# A nanobody against a DUF1064 domain-containing protein, mutation by mutation

The starting design is a 118-residue nanobody that sits against a helical face of a DUF1064 domain-containing protein, with CDR1 reaching toward the target's C-terminal tail. The structures and the effects of each mutation are all computed, not measured.

Target sequence: MRSKFRNKKVELDGHKFDSQAEAKHYWFTLKPQVEAGEITQLELQPRIRCEINGYKICDYLADFRYIDKNTDGRNGAKGCTVIEDVKGYKTDVYRLKKKLVEALYLGSKIVEISPTQYRLMTLPEK

Starting nanobody: EVQLVESGGGLVQAGGSLRLSCAASGSISSLLPRRWYRQAPGKQRELVASISGDGRTIYVDSVKGRFTISRDNAENTLYLQMNSLKPEDTAVYYCWDPDPEDFLVEYWGQGTQVTVSS

Folding the sequences together gives this model.
């Protein structure tokens, strides 16, 4: 749990993030990918509507959504819509919603980002 | 506090090569990305290349296949090998590092001039 972060919102480029892990992911990973043109249409905190036969079932709230235009042979679909969540713990409701989004949006995939990698990034090295 | 000092710039003919170095003083993190930016006259500063802590690289399309970013964590030094230089590469080149304890704090070098004559 990150109680310190709950009391402070990180603001970068005019966007407020709910956690340091989300902010670090944007700042260190996604932003340079946007600047280099590897991803486009970056959206923060998108709401993805899940409907079946015109009836709303739920909304999936993600941390990021973008189009991956990776031309360097990286894994992942070229021109694929990527939905990212920075997740430390996954509930059964989350798992169900993830399956629903992936079934409804066949050109998309959900990528789960561990916050642990970003916790370690800012530790001083000896 | 981190101080960044770039070196290796200069005047070179088109098609030539230069190797830029950025020496860092102070505590930096091998887990954080390091980057090269450049700024041509009358233009905004733009990303040239980024290298992650695990060695993964990102390049802007205009330099792919010609420039190589690398880092030496033992020497706290960042490099940019620039081959097949073009007049369009003329700019002041800056290295960039985040503060290891407060990632909202950024450090920039003073810049080194690269001039490519046709």
């Amino acid at each position: 749990m990150r109680s310190k972060f709950r009391n402070k919102k990180v603001e970068l480029d005019g966007h407020k993030f709910d956690s340091q892990a989300e902010a670090k992911h944007y700042w260190f990973t996604l932003k340079p990918q946007v600047e280099a043109g590897e991803i486009t249409q970056l959206e923060l905190q998108p709401r993805i509507r899940c409907e079946i036969n015109g009836y709303k079932i739920c909304d999936y709230l993600a941390d990021f959504r973008y189009i991956d235009k990776n031309t360097d042979g990286r894994n992942g679909a070229k021109g694929c819509t990527v939905i990212e969540d920075v997740k430390g713990y996954k509930t059964d409701v989350y798992r169900l919603k993830k399956k629903l989004v992936e079934a409804l949006y066949l050109g998309s995939k959900i990528v789960e980002i561990s916050p642990t990698q970003y916790r370690l990034m800012t530790l001083p090295e000896k | 506090e981190v101080q960044l000092v770039e070196s290796g710039g200069g005047l070179v003919q088109a098609g030539g090569s230069l190797r830029l170095s950025c020496a860092a003083s102070g505590s930096i993190s091998s887990l954080l990305p390091r980057r090269w930016y450049r700024q041509a006259p009358g233009k905004q500063r733009e990303l040239v290349a980024s290298i992650s802590g695990d060695g993964r690289t990102i390049y802007v399309d205009s330099v792919k296949g010609r420039f190589t970013i690398s880092r030496d964590n033992a020497e706290n030094t960042l490099y940019l090998q620039m081959n097949s230089l073009k007049p369009e590469d003329t700019a002041v080149y800056y290295c960039w590092d985040p503060d290891p304890e407060d990632f909202l704090v950024e450090y920039w070098g003073q810049g080194t001039q690269v001039t490519v004559s046709s």

Numbering runs sequentially along each chain, without an antibody scheme. The nanobody's L32, P33, W96, P98 and F103 gather around target F28, and F103 also reaches target V10, A23, K24 and W27. Further along that face, nanobody R35, Y37, L47 and I58 cover a patch around target P32 and E35. At the far end of the target chain, CDR1 meets L120, M121 and E125.

## Round 1: L31R

Nanobody L31, in CDR1, rests against target L120 and M121. Compared with the starting design, L31R is predicted to enhance affinity, and it becomes the working design.

The arginine keeps the contact with M121 and adds hydrogen bonds to the target backbone at L120 and L123. It probably suits this spot because its aliphatic stem can lie along the methionine while its tip donates to carbonyls left exposed where the helix ends.

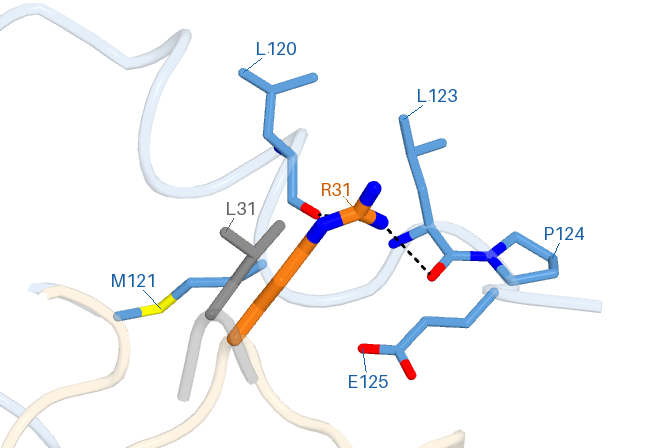
L31R near target L120, M121, L123 and E125, with the old side chain gray, the new one orange and target residues blue. These views use one predicted model apiece and draw its polar contacts as dashes; only those that persist from model to model count as bonds in the text.

## Round 2: L32Y

Next door in CDR1, L32 lies between target F28 and M121. The computed verdict on L32Y is that it makes little difference, so the leucine stays.

Tyrosine touches the same two residues. There seems to be room for a ring, but it finds no new partner.

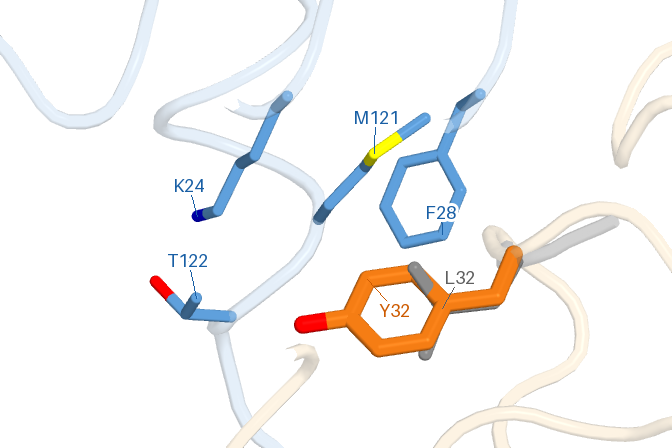
L32Y with target K24, F28, M121 and T122.

## Round 3: R31M

R31M replaces the arginine that bonds to the backbone of target L120 and L123 and leans on M121. The binding outlook is likely very negative, and arginine is kept.

The variant cannot be placed reliably on the target. Methionine is long and flexible but has no side-chain donor, which suggests that reach alone is insufficient.

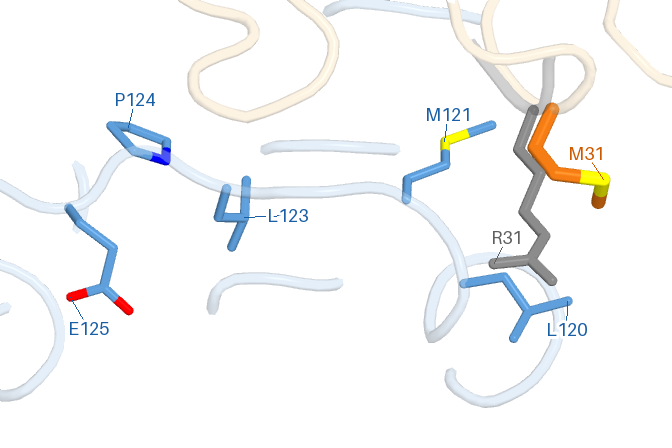
R31M beside the target stretch from L120 to E125.

## Round 4: R31I

R31I puts a branched hydrocarbon in place of the same arginine, with its backbone bonds and M121 contact. Relative to the working design, it is predicted to reduce affinity sharply and is dropped.

Again no dependable pose emerges. Leucine, methionine and isoleucine all trail arginine, pointing to the polar tip as the likely advantage.

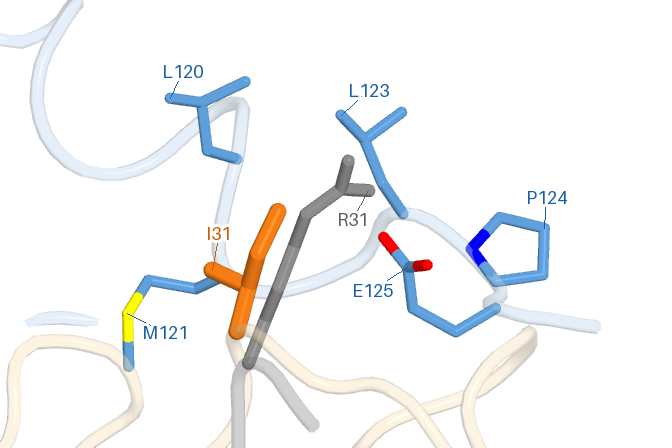
R31I with target L120, M121, L123, P124 and E125.

## Round 5: L104T

In CDR3, L104 contacts V10 and L12 on a target strand. L104T is computed to be beneficial, making the working design L31R+L104T.

Threonine touches only L12, while framework residue L47 picks up target A36. A compact, branched side chain may let the nanobody settle a little differently, though the contacts do not really explain the gain.

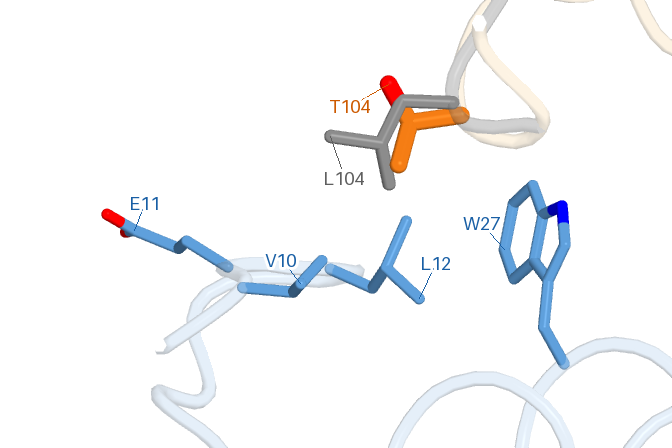
L104T with target V10, E11, L12 and W27.

## Round 6: I58F

I58, in CDR2, now touches just P32 on the target. With I58F, the outlook for binding is likely much poorer, so isoleucine remains.

There is no trustworthy pose to inspect. A rigid phenyl ring may be too bulky to sit against this part of the helix.

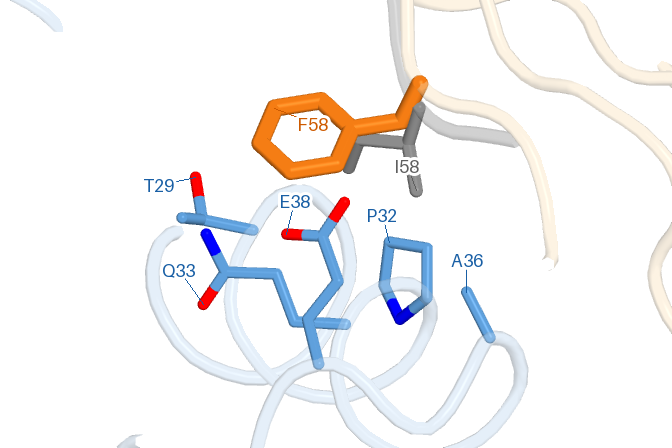
I58F laid onto the earlier design's pose, near target T29, P32, Q33, A36 and E38.

## Round 7: L32Y

L32Y returns, now with T104 present; the leucine still bridges target F28 and M121. The mutation is predicted to leave affinity about where it is and is not carried forward.

The ring keeps both contacts. Nanobody R31 gains packing against target L123 but loses a hydrogen bond from its own backbone to target E125, changes that may roughly cancel.

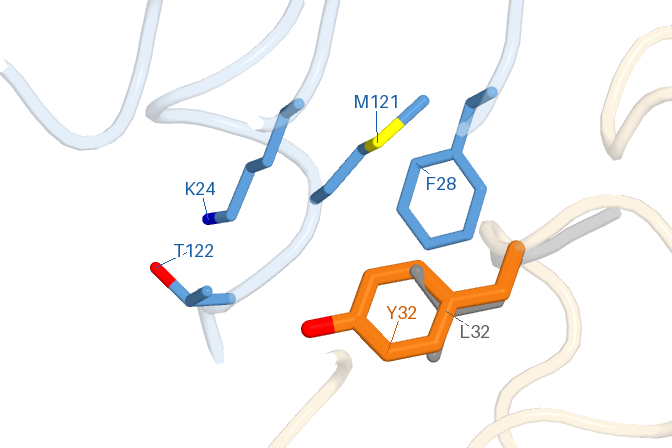
L32Y among target K24, F28, M121 and T122.

## Round 8: R35A

Nanobody R35 hydrogen-bonds to the backbone of target W27 and lies against P32. The computed verdict on R35A is strongly detrimental, and the working design is unchanged.

The variant has no convincing placement. Alanine can neither donate that bond nor span the distance, so it probably removes a central anchor.

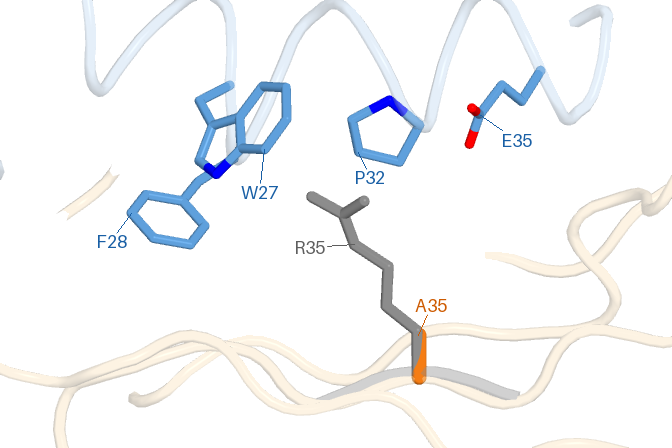
R35A superimposed on the earlier design's pose, with target W27, F28, P32 and E35.

## Round 9: S29D

S29, in CDR1, initially bonded to the backbone of target M121, but now only grazes M121 and E125. For S29D, expected binding is far weaker, and serine stays.

Aspartate just brushes M121, and the damage falls on its neighbours. Nanobody S30 loses both its backbone and side-chain bonds to target E125, and R31 loses its bond to the target's L123 backbone. Repulsion between the new carboxylate and E125 plausibly displaces the tail.

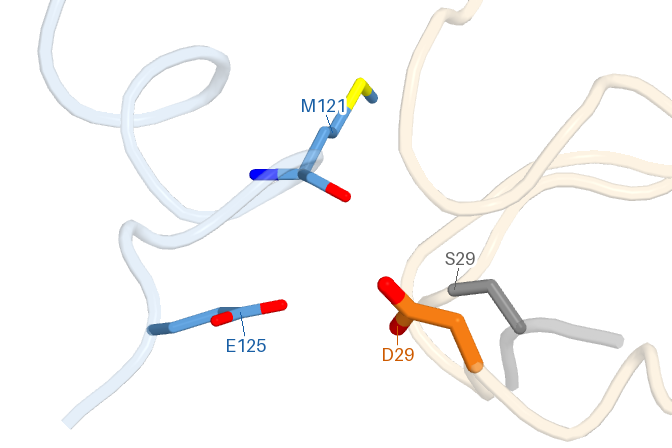
S29D with target M121 and E125.

## Round 10: W96H

W96, in CDR3, packs against the target's aromatic pair, W27 and F28. W96H is predicted to cut affinity substantially and is set aside.

No reliable pose is found. Histidine is aromatic, but it is smaller and more polar than tryptophan and probably covers this hydrophobic patch poorly.

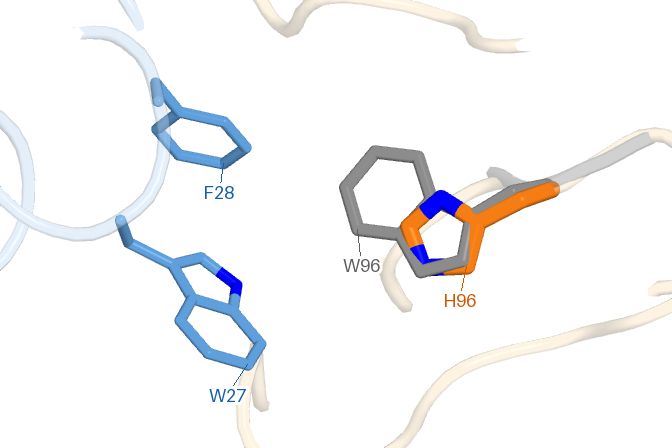
W96H laid onto the earlier design's pose, beside target W27 and F28.

## Round 11: T104S

T104S removes a methyl group from the threonine that touches target L12. The change is computed to be highly detrimental, so threonine is retained.

The complex becomes too uncertain to read. The methyl may supply the contact with L12, or the branching may steady CDR3; either way, being small and polar does not appear to be enough.

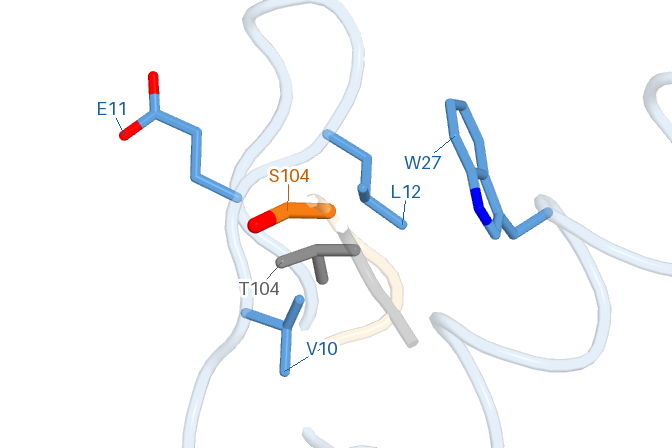
T104S on the earlier design's pose, with target V10, E11, L12 and W27.

## Round 12: R31I

R31I is now made alongside T104. Here the arginine contacts target M121, bonds to the backbone at L120 and L123, and reaches E125 through its own backbone. The binding outlook is likely far worse, and R31 stays.

This time there is a pose to examine. Isoleucine packs against L120 and M121, much as the original leucine did, but makes none of the hydrogen bonds. Nanobody S30 also lets go of target E125, and L47 of target A36. The arginine seems to hold the tail where its neighbour can bind it.

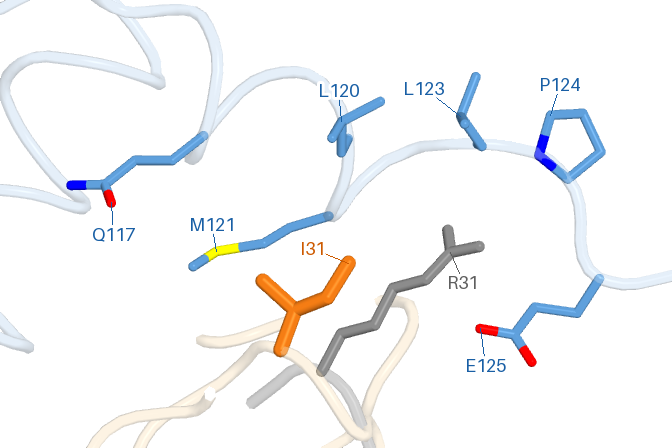
R31I with target Q117, L120, M121, L123 and E125.

## Round 13: Y59S

Y59, in CDR2, makes only glancing contact with target A36 and E38. Against the working design, Y59S is predicted to lower affinity markedly and is discarded.

The variant gives no credible pose, which such faint contacts do not explain. The tyrosine may support the nanobody's own structure around CDR2.

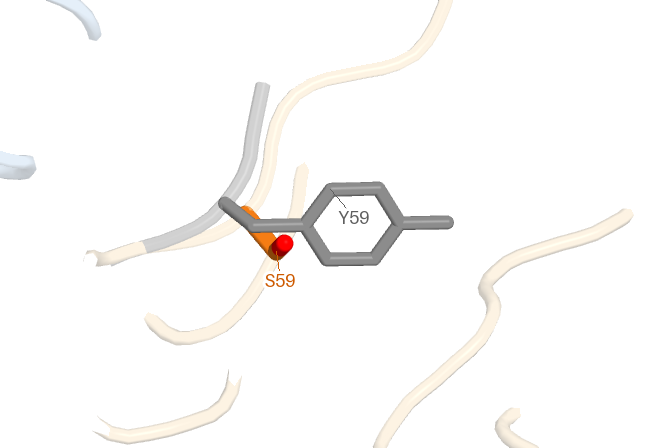
Y59S laid onto the earlier design's pose, with no target residue close enough to be drawn.

## Round 14: W96V

W96V exchanges the CDR3 indole that lies on target W27 and F28 for a short aliphatic group. The computed effect is severely detrimental, and tryptophan is kept.

Its placement is unresolved. Neither histidine's ring nor valine's hydrophobicity suffices, so the site probably needs a broad, largely nonpolar surface.

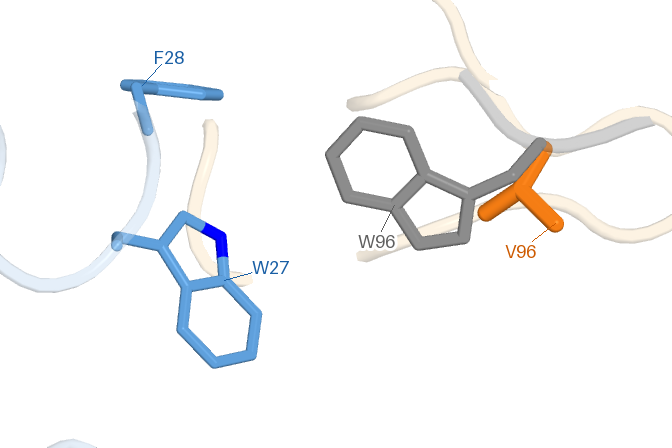
W96V superimposed on the earlier design's pose, next to target W27 and F28.

## Round 15: S29E

S29E puts a longer acid in place of the serine that skims target M121 and E125. Binding is expected to be much weaker, so the working design stands.

Glutamate lightly touches M121 and L123, while nanobody S30 and R31 lose their hydrogen bonds to target E125. Both acids thus break the links to E125, making charge a likelier culprit than length.

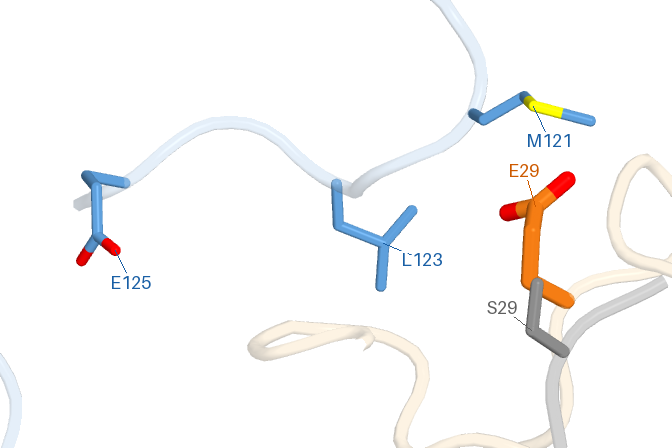
S29E with target M121, L123 and E125.

## Round 16: T104F

T104F places an aromatic ring where threonine meets target L12. It is predicted to reduce affinity greatly and is not adopted.

No firm pose results. Phenylalanine may crowd the target strand. With leucine and serine also behind threonine, the position appears to have a narrow preference for size and shape.

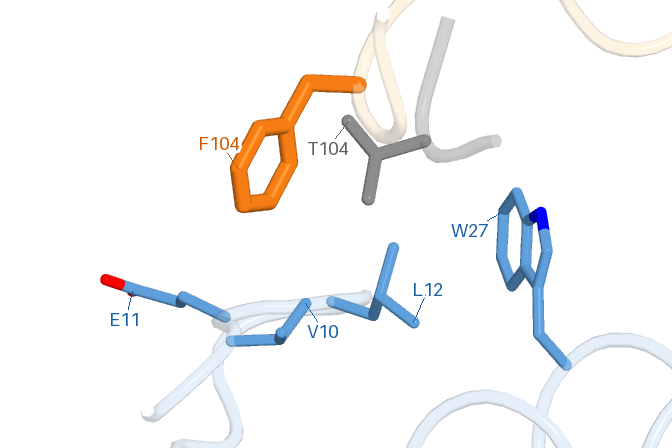
T104F laid onto the earlier design's pose, near target V10, E11, L12 and W27.

## Round 17: S50Y

S50, in CDR2, has no consistent contact with the target. The computed verdict on S50Y is strongly unfavorable, and serine remains.

The variant cannot be positioned with confidence, and no lost contact accounts for that. A large ring might collide with the nearby target helix or disturb the nanobody's own side chains.

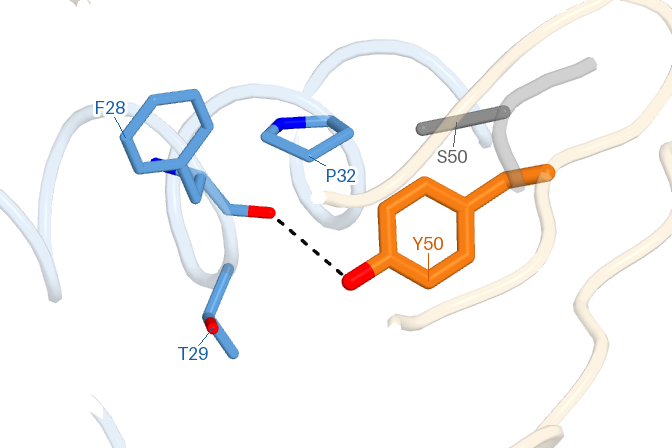
S50Y with target F28, T29 and P32.

## The final design

The best design is L31R+L104T. It is predicted to bind far better than the start, although the modelled interface is only moderately confident.

Final nanobody: EVQLVESGGGLVQAGGSLRLSCAASGSISSRLPRRWYRQAPGKQRELVASISGDGRTIYVDSVKGRFTISRDNAENTLYLQMNSLKPEDTAVYYCWDPDPEDFTVEYWGQGTQVTVSS

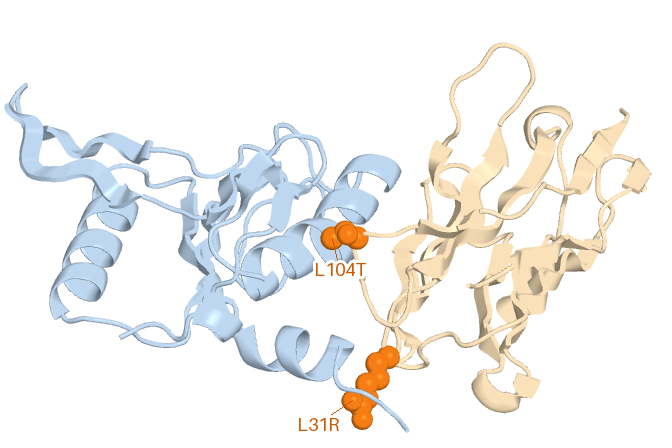
The whole final complex, with the target pale blue, the nanobody pale orange and the side chains that differ from the start as orange spheres.

## What this target wants from a binder

The predictions favor broad hydrophobic cover over target W27 and F28. Nanobody W96 provides it, with L32, P33, P98 and F103 around it, although the last three were never varied. Position 96 prefers tryptophan to smaller residues, while 32 accepts leucine or tyrosine.

They also favor long hydrogen-bond donors that reach the target backbone: nanobody R35 to W27, and R31 to L120 and L123. Hydrophobic replacements at 31 and truncation at 35 are best avoided. Nanobody S30 and the R31 backbone hold target E125, and acids at position 29 are predicted to break that hold.

At the edges, fit appears to matter more than bulk. The predictions favor threonine at 104 against target L12, isoleucine at 58 against target P32, and serine at 50, with aromatic replacements faring much worse at all three. They also favor keeping nanobody Y59, even though it scarcely meets the target.